Nanobody substitutions against a DUF2147 protein

The surface this nanobody covers is a patch of loops and strands on a DUF2147 domain-containing protein from Hyphomicrobium. It mixes aspartates and exposed backbone with small polar and nonpolar side chains.

Target sequence: MAVVLARRTFRSLPFALGAIVLACPAMADDGPSLIGTWTGKTNTIGDVHGLRTRDRTVHITEQTDRRFRGYFVYEDGRKDFFGIVFPDNVSFGWVSPASKGQVQGRILSADHIAACYLESGEQATAGCSDLMRTSAKP

Starting nanobody sequence: EVQLVESGGGLVQPGGSLRLSCAASGFTFIIWYMSWVRQAPGKGLEWIGRIGSGGVTDYNPSLQSLVTISRDNSKNTLYLQMNSLRAEDTATYYCARSRGADLPMDYWGQGTTVTVSS

This is the structural model for those sequences.
Amino acid sequence: MAVVLARRTFRSLPFALGAIVLACPAMADDGPSLIGTWTGKTNTIGDVHGLRTRDRTVHITEQTDRRFRGYFVYEDGRKDFFGIVFPDNVSFGWVSPASKGQVQGRILSADHIAACYLESGEQATAGCSDLMRTSAKP
Amino acid sequence: EVQLVESGGGLVQPGGSLRLSCAASGFTFIIWYMSWVRQAPGKGLEWIGRIGSGGVTDYNPSLQSLVTISRDNSKNTLYLQMNSLRAEDTATYYCARSRGADLPMDYWGQGTTVTVSS
């Protein structure tokens, strides 16, 4: 079951095998899972609406390796997105066909993330959601 | 490079207590779920429990009264406290990292052996 390439779990061979094939660190993990239901508050500032604070619920429903999909519910419907956990395992981002901006995010702990939406242009808006995973189910 | 190194195993008498440690390196400890698993000689793997970064634990019901999992995120260290040990608790104990609460563990340590005997 435990197939782990840890340096001290395996006796090294003699120097005669100095050119042995080493496990490549670049084949590293698929990153932490963001799957679940995330809730918290979003604080925004926009060109049109000014300052706002609202509740936010985000559902991340699928994740294959570092690539994930999800949605959040707005008053008038649902907005779908897809994104990626960055190779540093701490940062992520997502985009939506329904939005001109993008989300930049950080994993603050196993069940705590920050997700910030940035959009320039005609309806410029910036905001961050401070979200806790309240269910492992999407 | 992800490394998990267990320590604190050894010989203990029945009824005794033992605390195992797992030193983690090569990854951002606080963003991952951590678990303990054991394997008695000649038997399969038995899940003990897991702990999230905020300290919320989930245990195998059959072991819940005997074990306590904790973590120190400032020291990148996972702990397993075991009390009232019995001969059947003789096993190799592994710490492991998982991508999420309900997902498989992706990296495992080498293990530390606990022997409960008179």

All structures and binding outcomes here are computed, not measured. Residues are numbered sequentially along each chain, without an antibody scheme, and CDR1, CDR2 and CDR3 are the nanobody's binding loops. Each round makes one or more substitutions in the parent sequence, the best nanobody so far, which is replaced only when a variant scores above it.

Round 1. What does L103E do in CDR3?

Result: Predicted binding is much weaker. Leu103 only grazes target Ser33, yet the glutamate variant cannot be placed reliably. So slight a contact does not explain the loss.

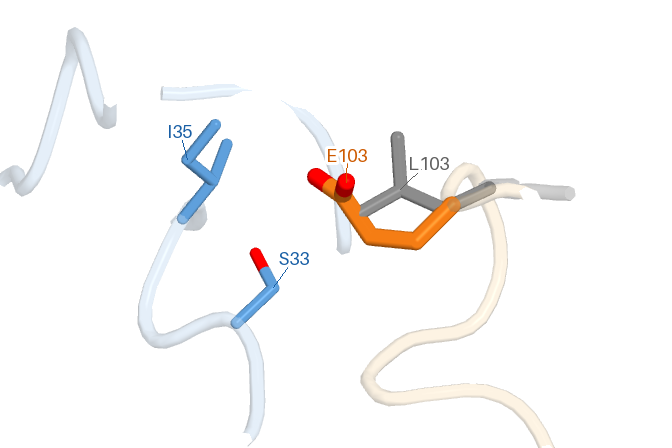
L103E overlaid on the parent pose near target Ser33 and Ile35, with the old side chain gray, the new one orange and target residues blue. Dashes in these pictures mark polar contacts in a single prediction; the text follows the consensus of the predictions, so the two can differ.

Round 2. How does S53G in CDR2 fare?

Result: Predicted binding is essentially unchanged, so the parent stays. Ser53 hydrogen-bonds to target Ser109 and the backbone of Ala110, while glycine just brushes both in a shifted pose. Those bonds appear dispensable.

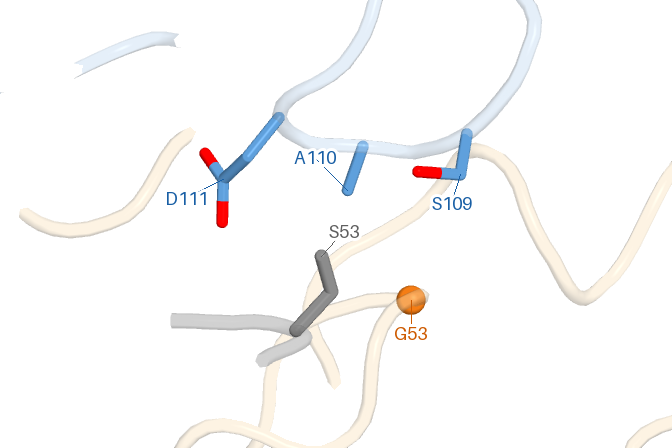
S53G beside target Ser109, Ala110 and Asp111.

Round 3. What follows from Y33I in CDR1?

Result: It is predicted to impair binding severely. Tyr33 rests against target Ala110 and Asp111 and hydrogen-bonds to the latter. Isoleucine gives no dependable pose, perhaps because it lacks the ring and hydroxyl.

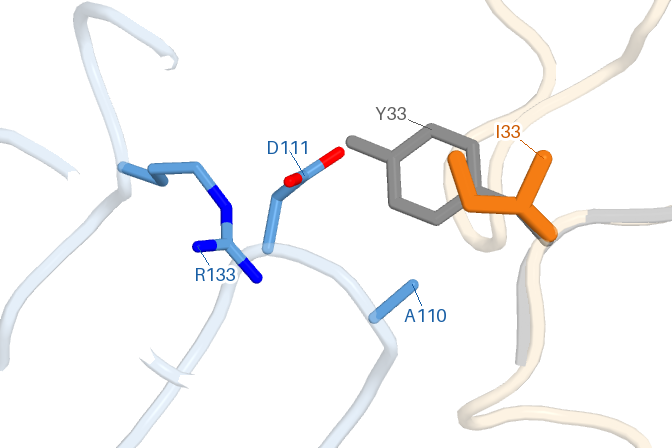
Y33I on the parent pose, with target Ala110, Asp111 and Arg133.

Round 4. What about Y33M + R99L, in CDR1 and CDR3?

Result: The pair scores far below the parent. Besides the tyrosine, it removes Arg99, whose side chain hydrogen-bonds to the target backbone at Asp30, Gly31 and Asp65. No clear pose emerges, and the two effects cannot be separated.

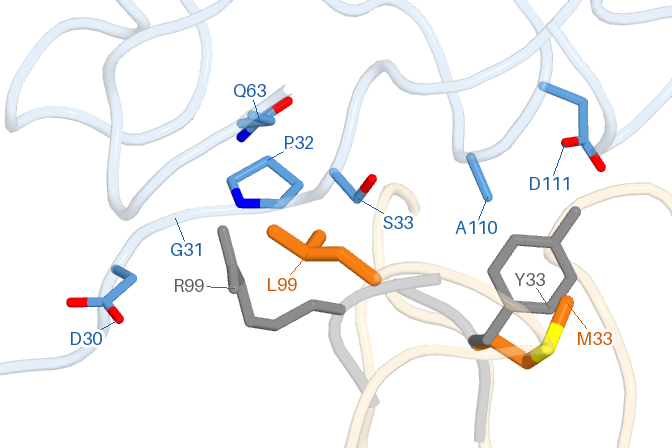
Y33M + R99L on the parent pose, with target Asp30, Gly31, Ala110 and Asp111.

Round 5. What does R99E do?

Result: This variant is expected to be a much weaker binder, and its placement is uncertain. Glutamate cannot donate arginine's hydrogen bonds to backbone carbonyls, and target Asp30 and Asp65 may repel it.

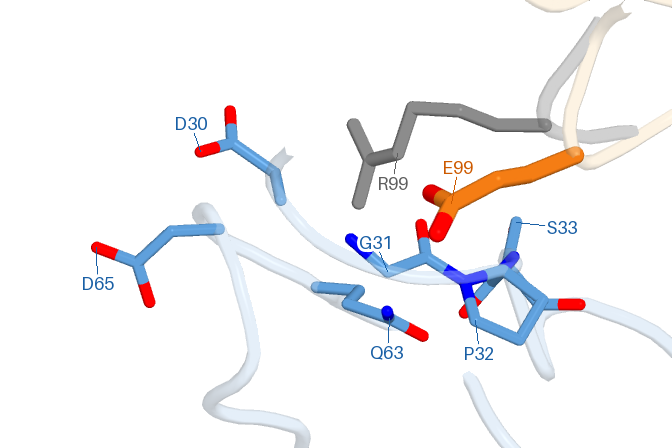
R99E on the parent pose, with target Asp30, Gly31 and Asp65.

Round 6. How does I30S in CDR1 compare?

Result: It scores far below the parent. Ile30 lies against target Ser109 and forms a backbone-to-backbone hydrogen bond with Ala110. Serine yields no settled pose, suggesting that the larger nonpolar side chain helps seat this loop.

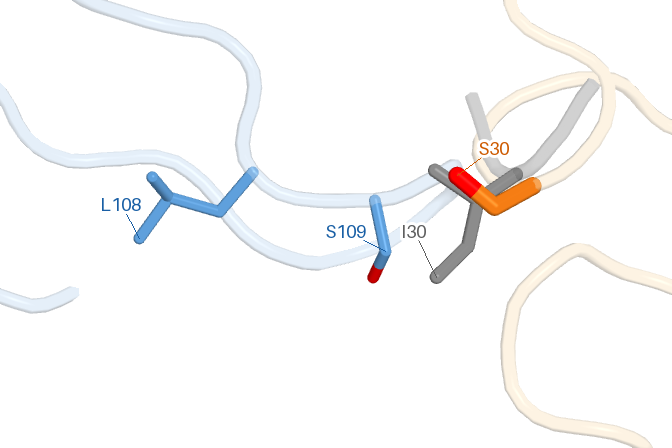
I30S on the parent pose, with target Leu108 and Ser109.

Round 7. What is the effect of D102L in CDR3?

Result: Predicted binding is far weaker. Asp102 makes only glancing contact with target Ala136, which does not account for the leucine variant's lack of a reliable pose.

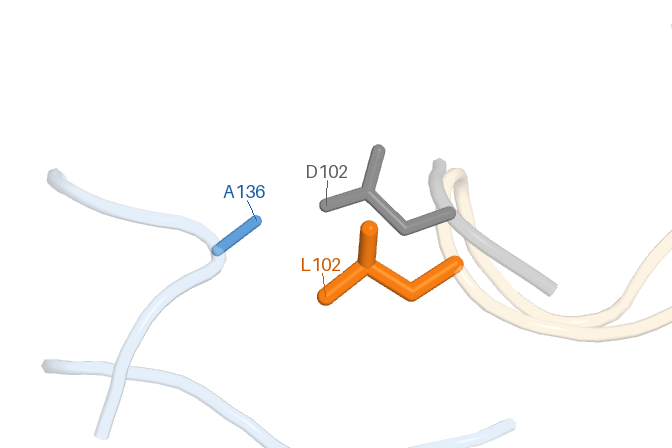
D102L on the parent pose, with target Ala136.

Round 8. How does Y33M + S53Y fare?

Result: The pair is predicted to impair binding greatly, leaving the pose unresolved. It removes the Tyr33 hydroxyl that bonds to target Asp111 and adds bulk beside target Ser109 and Ala110. Either could be responsible.

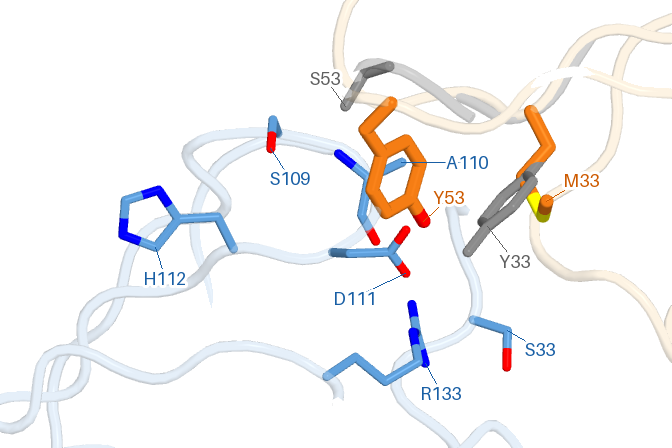
Y33M + S53Y on the parent pose, with target Ser109, Ala110 and Asp111.

Round 9. What happens with G100S in CDR3?

Result: The variant scores far below the parent and cannot be placed with confidence. Gly100 merely skims target Ser33, so contacts explain little. The loop may need a backbone shape that glycine adopts more easily.

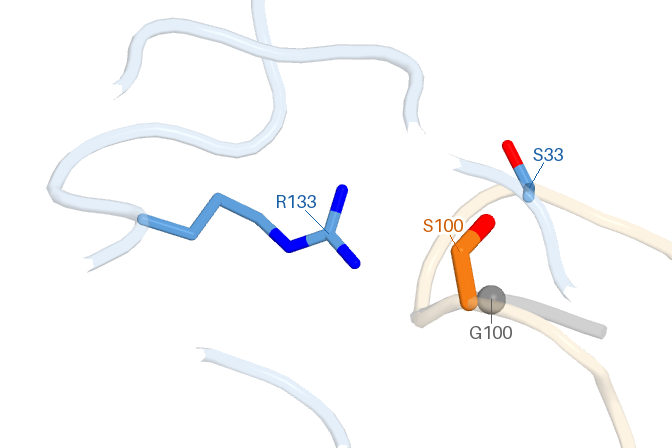
G100S on the parent pose, with target Ser33 and Arg133.

Round 10. What does Y33K do?

Result: Predicted binding is much weaker. Lysine could in principle pair with target Asp111, the tyrosine's hydrogen-bond partner, but no convincing pose appears. Positive charge seems a poor replacement for the ring and hydroxyl.

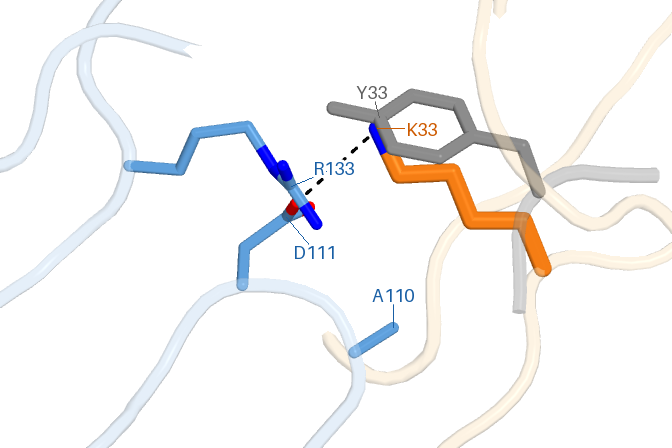
Y33K near target Ala110, Asp111 and Arg133.

Round 11. What about I31S + W32Y in CDR1?

Result: This is expected to be a far weaker binder. Ile31 nestles against target Asn89, Ile107 and Ser109, and Trp32 covers target Gly31, Pro32 and Asn89. The variant has no trustworthy pose, and this round cannot assign the loss to either substitution.

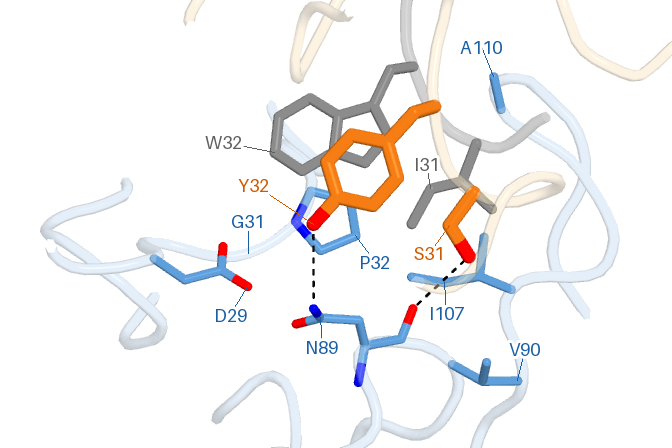
I31S + W32Y near target Gly31, Pro32, Asn89 and Ile107.

Round 12. How does S53G + L103E fare?

Result: Predicted binding is much stronger, and this becomes the parent sequence. The pose shifts, with Gly53 giving up serine's hydrogen bonds. Where leucine grazed target Ser33, Glu103 presses against it and forms a hydrogen bond. Binder Tyr33 gains a hydrogen bond to target Arg133, Asp102 settles against target Ala136, and Trp32 leaves target Asn89.

Alone, S53G is neutral and L103E very unfavorable, so the gain belongs to the combination. Glycine may permit a pose in which glutamate can accept a bond from target Ser33.

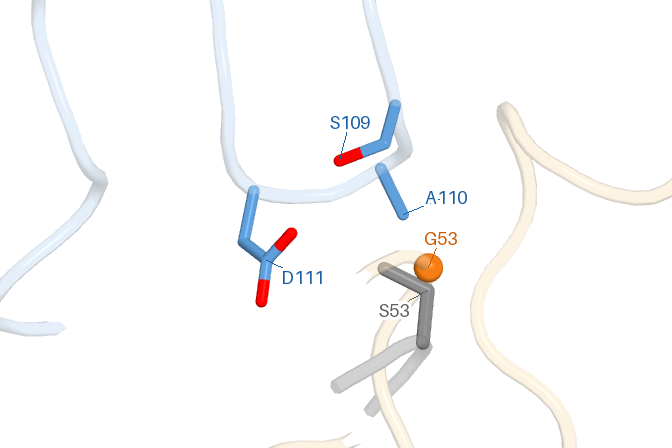
S53G with target Ser109, Ala110 and Asp111.

Round 13. What does A101P do in CDR3?

Result: It is predicted to improve binding and is carried forward. Ala101 contacts target Ala136, while proline reaches Arg133 too, and its ring may stiffen the loop. Binder Ile31 gains contact with target Pro32, although Arg97 loses its salt bridge to target Asp29 and Asp102 eases off target Ala136.

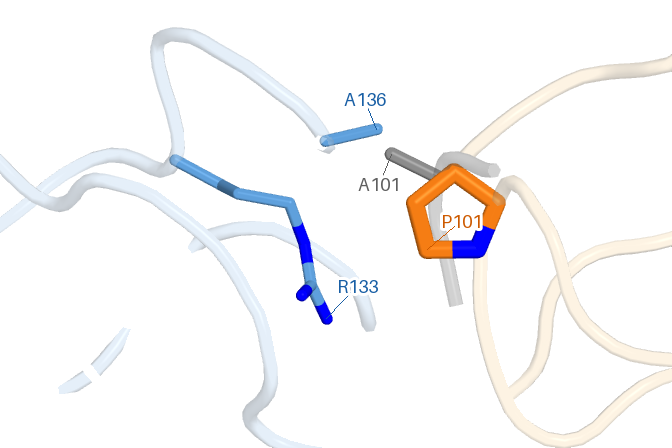
A101P beside target Arg133 and Ala136.

Round 14. How does I30S behave in this parent?

Result: Predicted binding is again far weaker, with no reliable placement. The fit of isoleucine against target Ser109 seems to matter in both backgrounds, even though serine could form the same backbone bond.

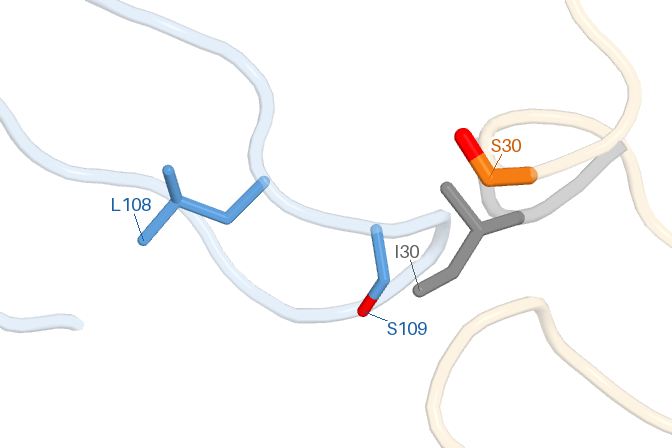
I30S beside target Leu108 and Ser109.

Round 15. What is the effect of G53W?

Result: It scores far below the parent. Gly53 lightly touches target Ser109, Ala110 and Asp111, whereas tryptophan leaves the pose undetermined. There is probably too little room for a large ring.

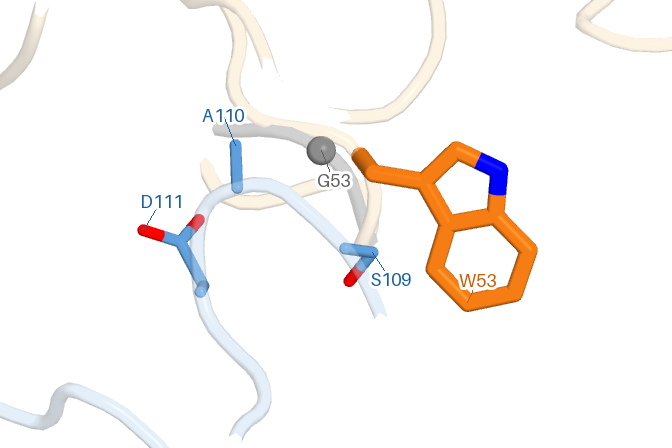
G53W near target Ser109, Ala110 and Asp111.

Round 16. What does W32Y do alone?

Result: The variant is expected to be a stronger binder and becomes the parent sequence. Tyrosine lies over target Gly31 and Pro32 as tryptophan does. Binder Arg97 regains its salt bridge to target Asp29, while Arg99 loses its hold on target Asp30. The smaller ring may fit this loop better. The outcome also points to I31S as the problem in round 11, though that parent differs.

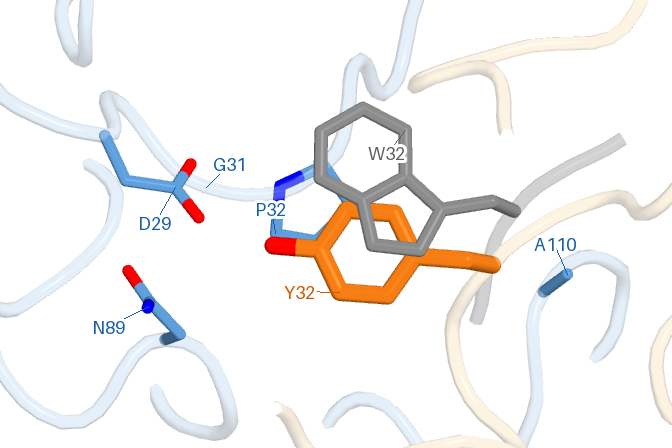
W32Y near target Asp29, Gly31 and Pro32.

Round 17. What follows from R99Y?

Result: It is predicted to impair binding sharply. Arg99 here leans on target Pro32 and bonds to the backbone of Gly31, Ser33 and Asp65. Tyrosine gives no clear pose, plausibly because one hydroxyl cannot replace arginine's spread of hydrogen-bond donors.

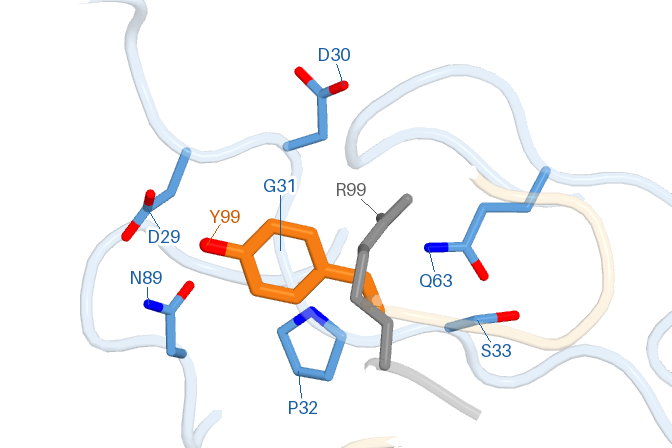
R99Y near target Gly31, Pro32 and Ser33.

Round 18. How does Y32F + R97W, in CDR1 and CDR3, compare?

Result: Predicted binding is much weaker. Phe32 still covers target Gly31 and Pro32, but Trp97 loses the salt bridge to target Asp29 and finds no lasting partner. The pose shifts, taking binder Ile31 off target Ser109 and returning Arg99 to target Asp30. The lost charge pair may contribute, but neither substitution is tested alone.

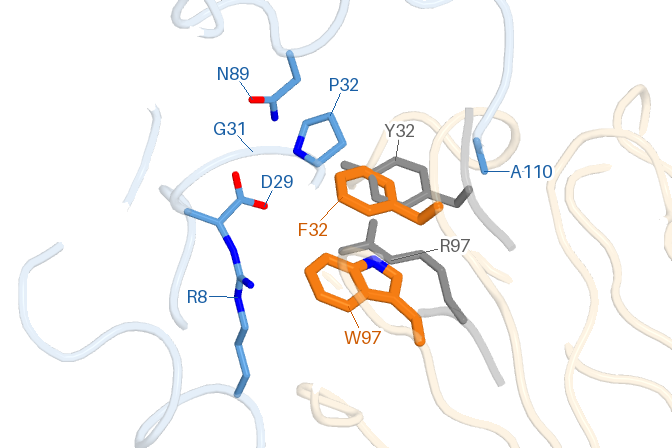
Y32F + R97W near target Asp29, Gly31 and Pro32.

The best design overall comes from round 16. It carries W32Y + S53G + A101P + L103E, scores far above the start and has a confidently predicted interface.

Final sequence: EVQLVESGGGLVQPGGSLRLSCAASGFTFIIYYMSWVRQAPGKGLEWIGRIGGGGVTDYNPSLQSLVTISRDNSKNTLYLQMNSLRAEDTATYYCARSRGPDEPMDYWGQGTTVTVSS

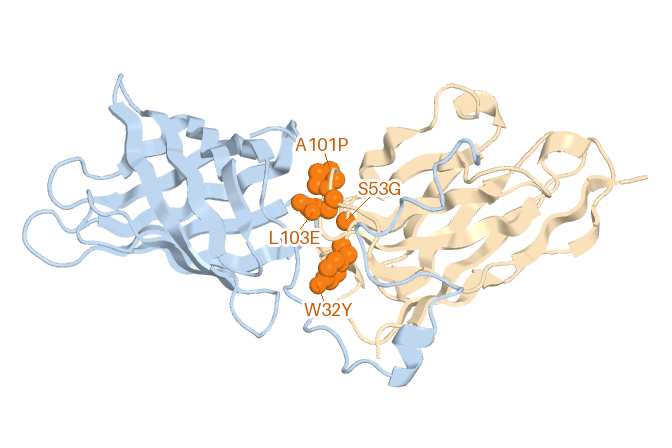
The whole final complex, with the target pale blue, the binder pale orange and side chains that differ from the start as orange spheres.

In CDR1, the predictions favor nonpolar and aromatic side chains. Ile30 sits against target Ser109, and Ile31 meets the patch around target Val90 and Ile107. Tyr32 covers target Gly31 and Pro32, while Tyr33 rests on target Ala110 and hydrogen-bonds to Arg133. In CDR2 they favor a small residue at position 53, beside a Gly54 whose backbone bonds to target Asp111.

In CDR3, they favor Arg99 to bond with exposed target backbone and probably Arg97 to pair with target Asp29. Gly100 and Asp102 are best retained, with Pro101 between them against target Arg133 and Ala136. Glu103 suits target Ser33 when Gly53 accompanies it.

The predictions argue against serine at binder position 30, a bulky ring at 53, replacing Tyr33 or Arg99, and introducing Glu103 alone. They also caution against assuming that a residue with little target contact is free to change.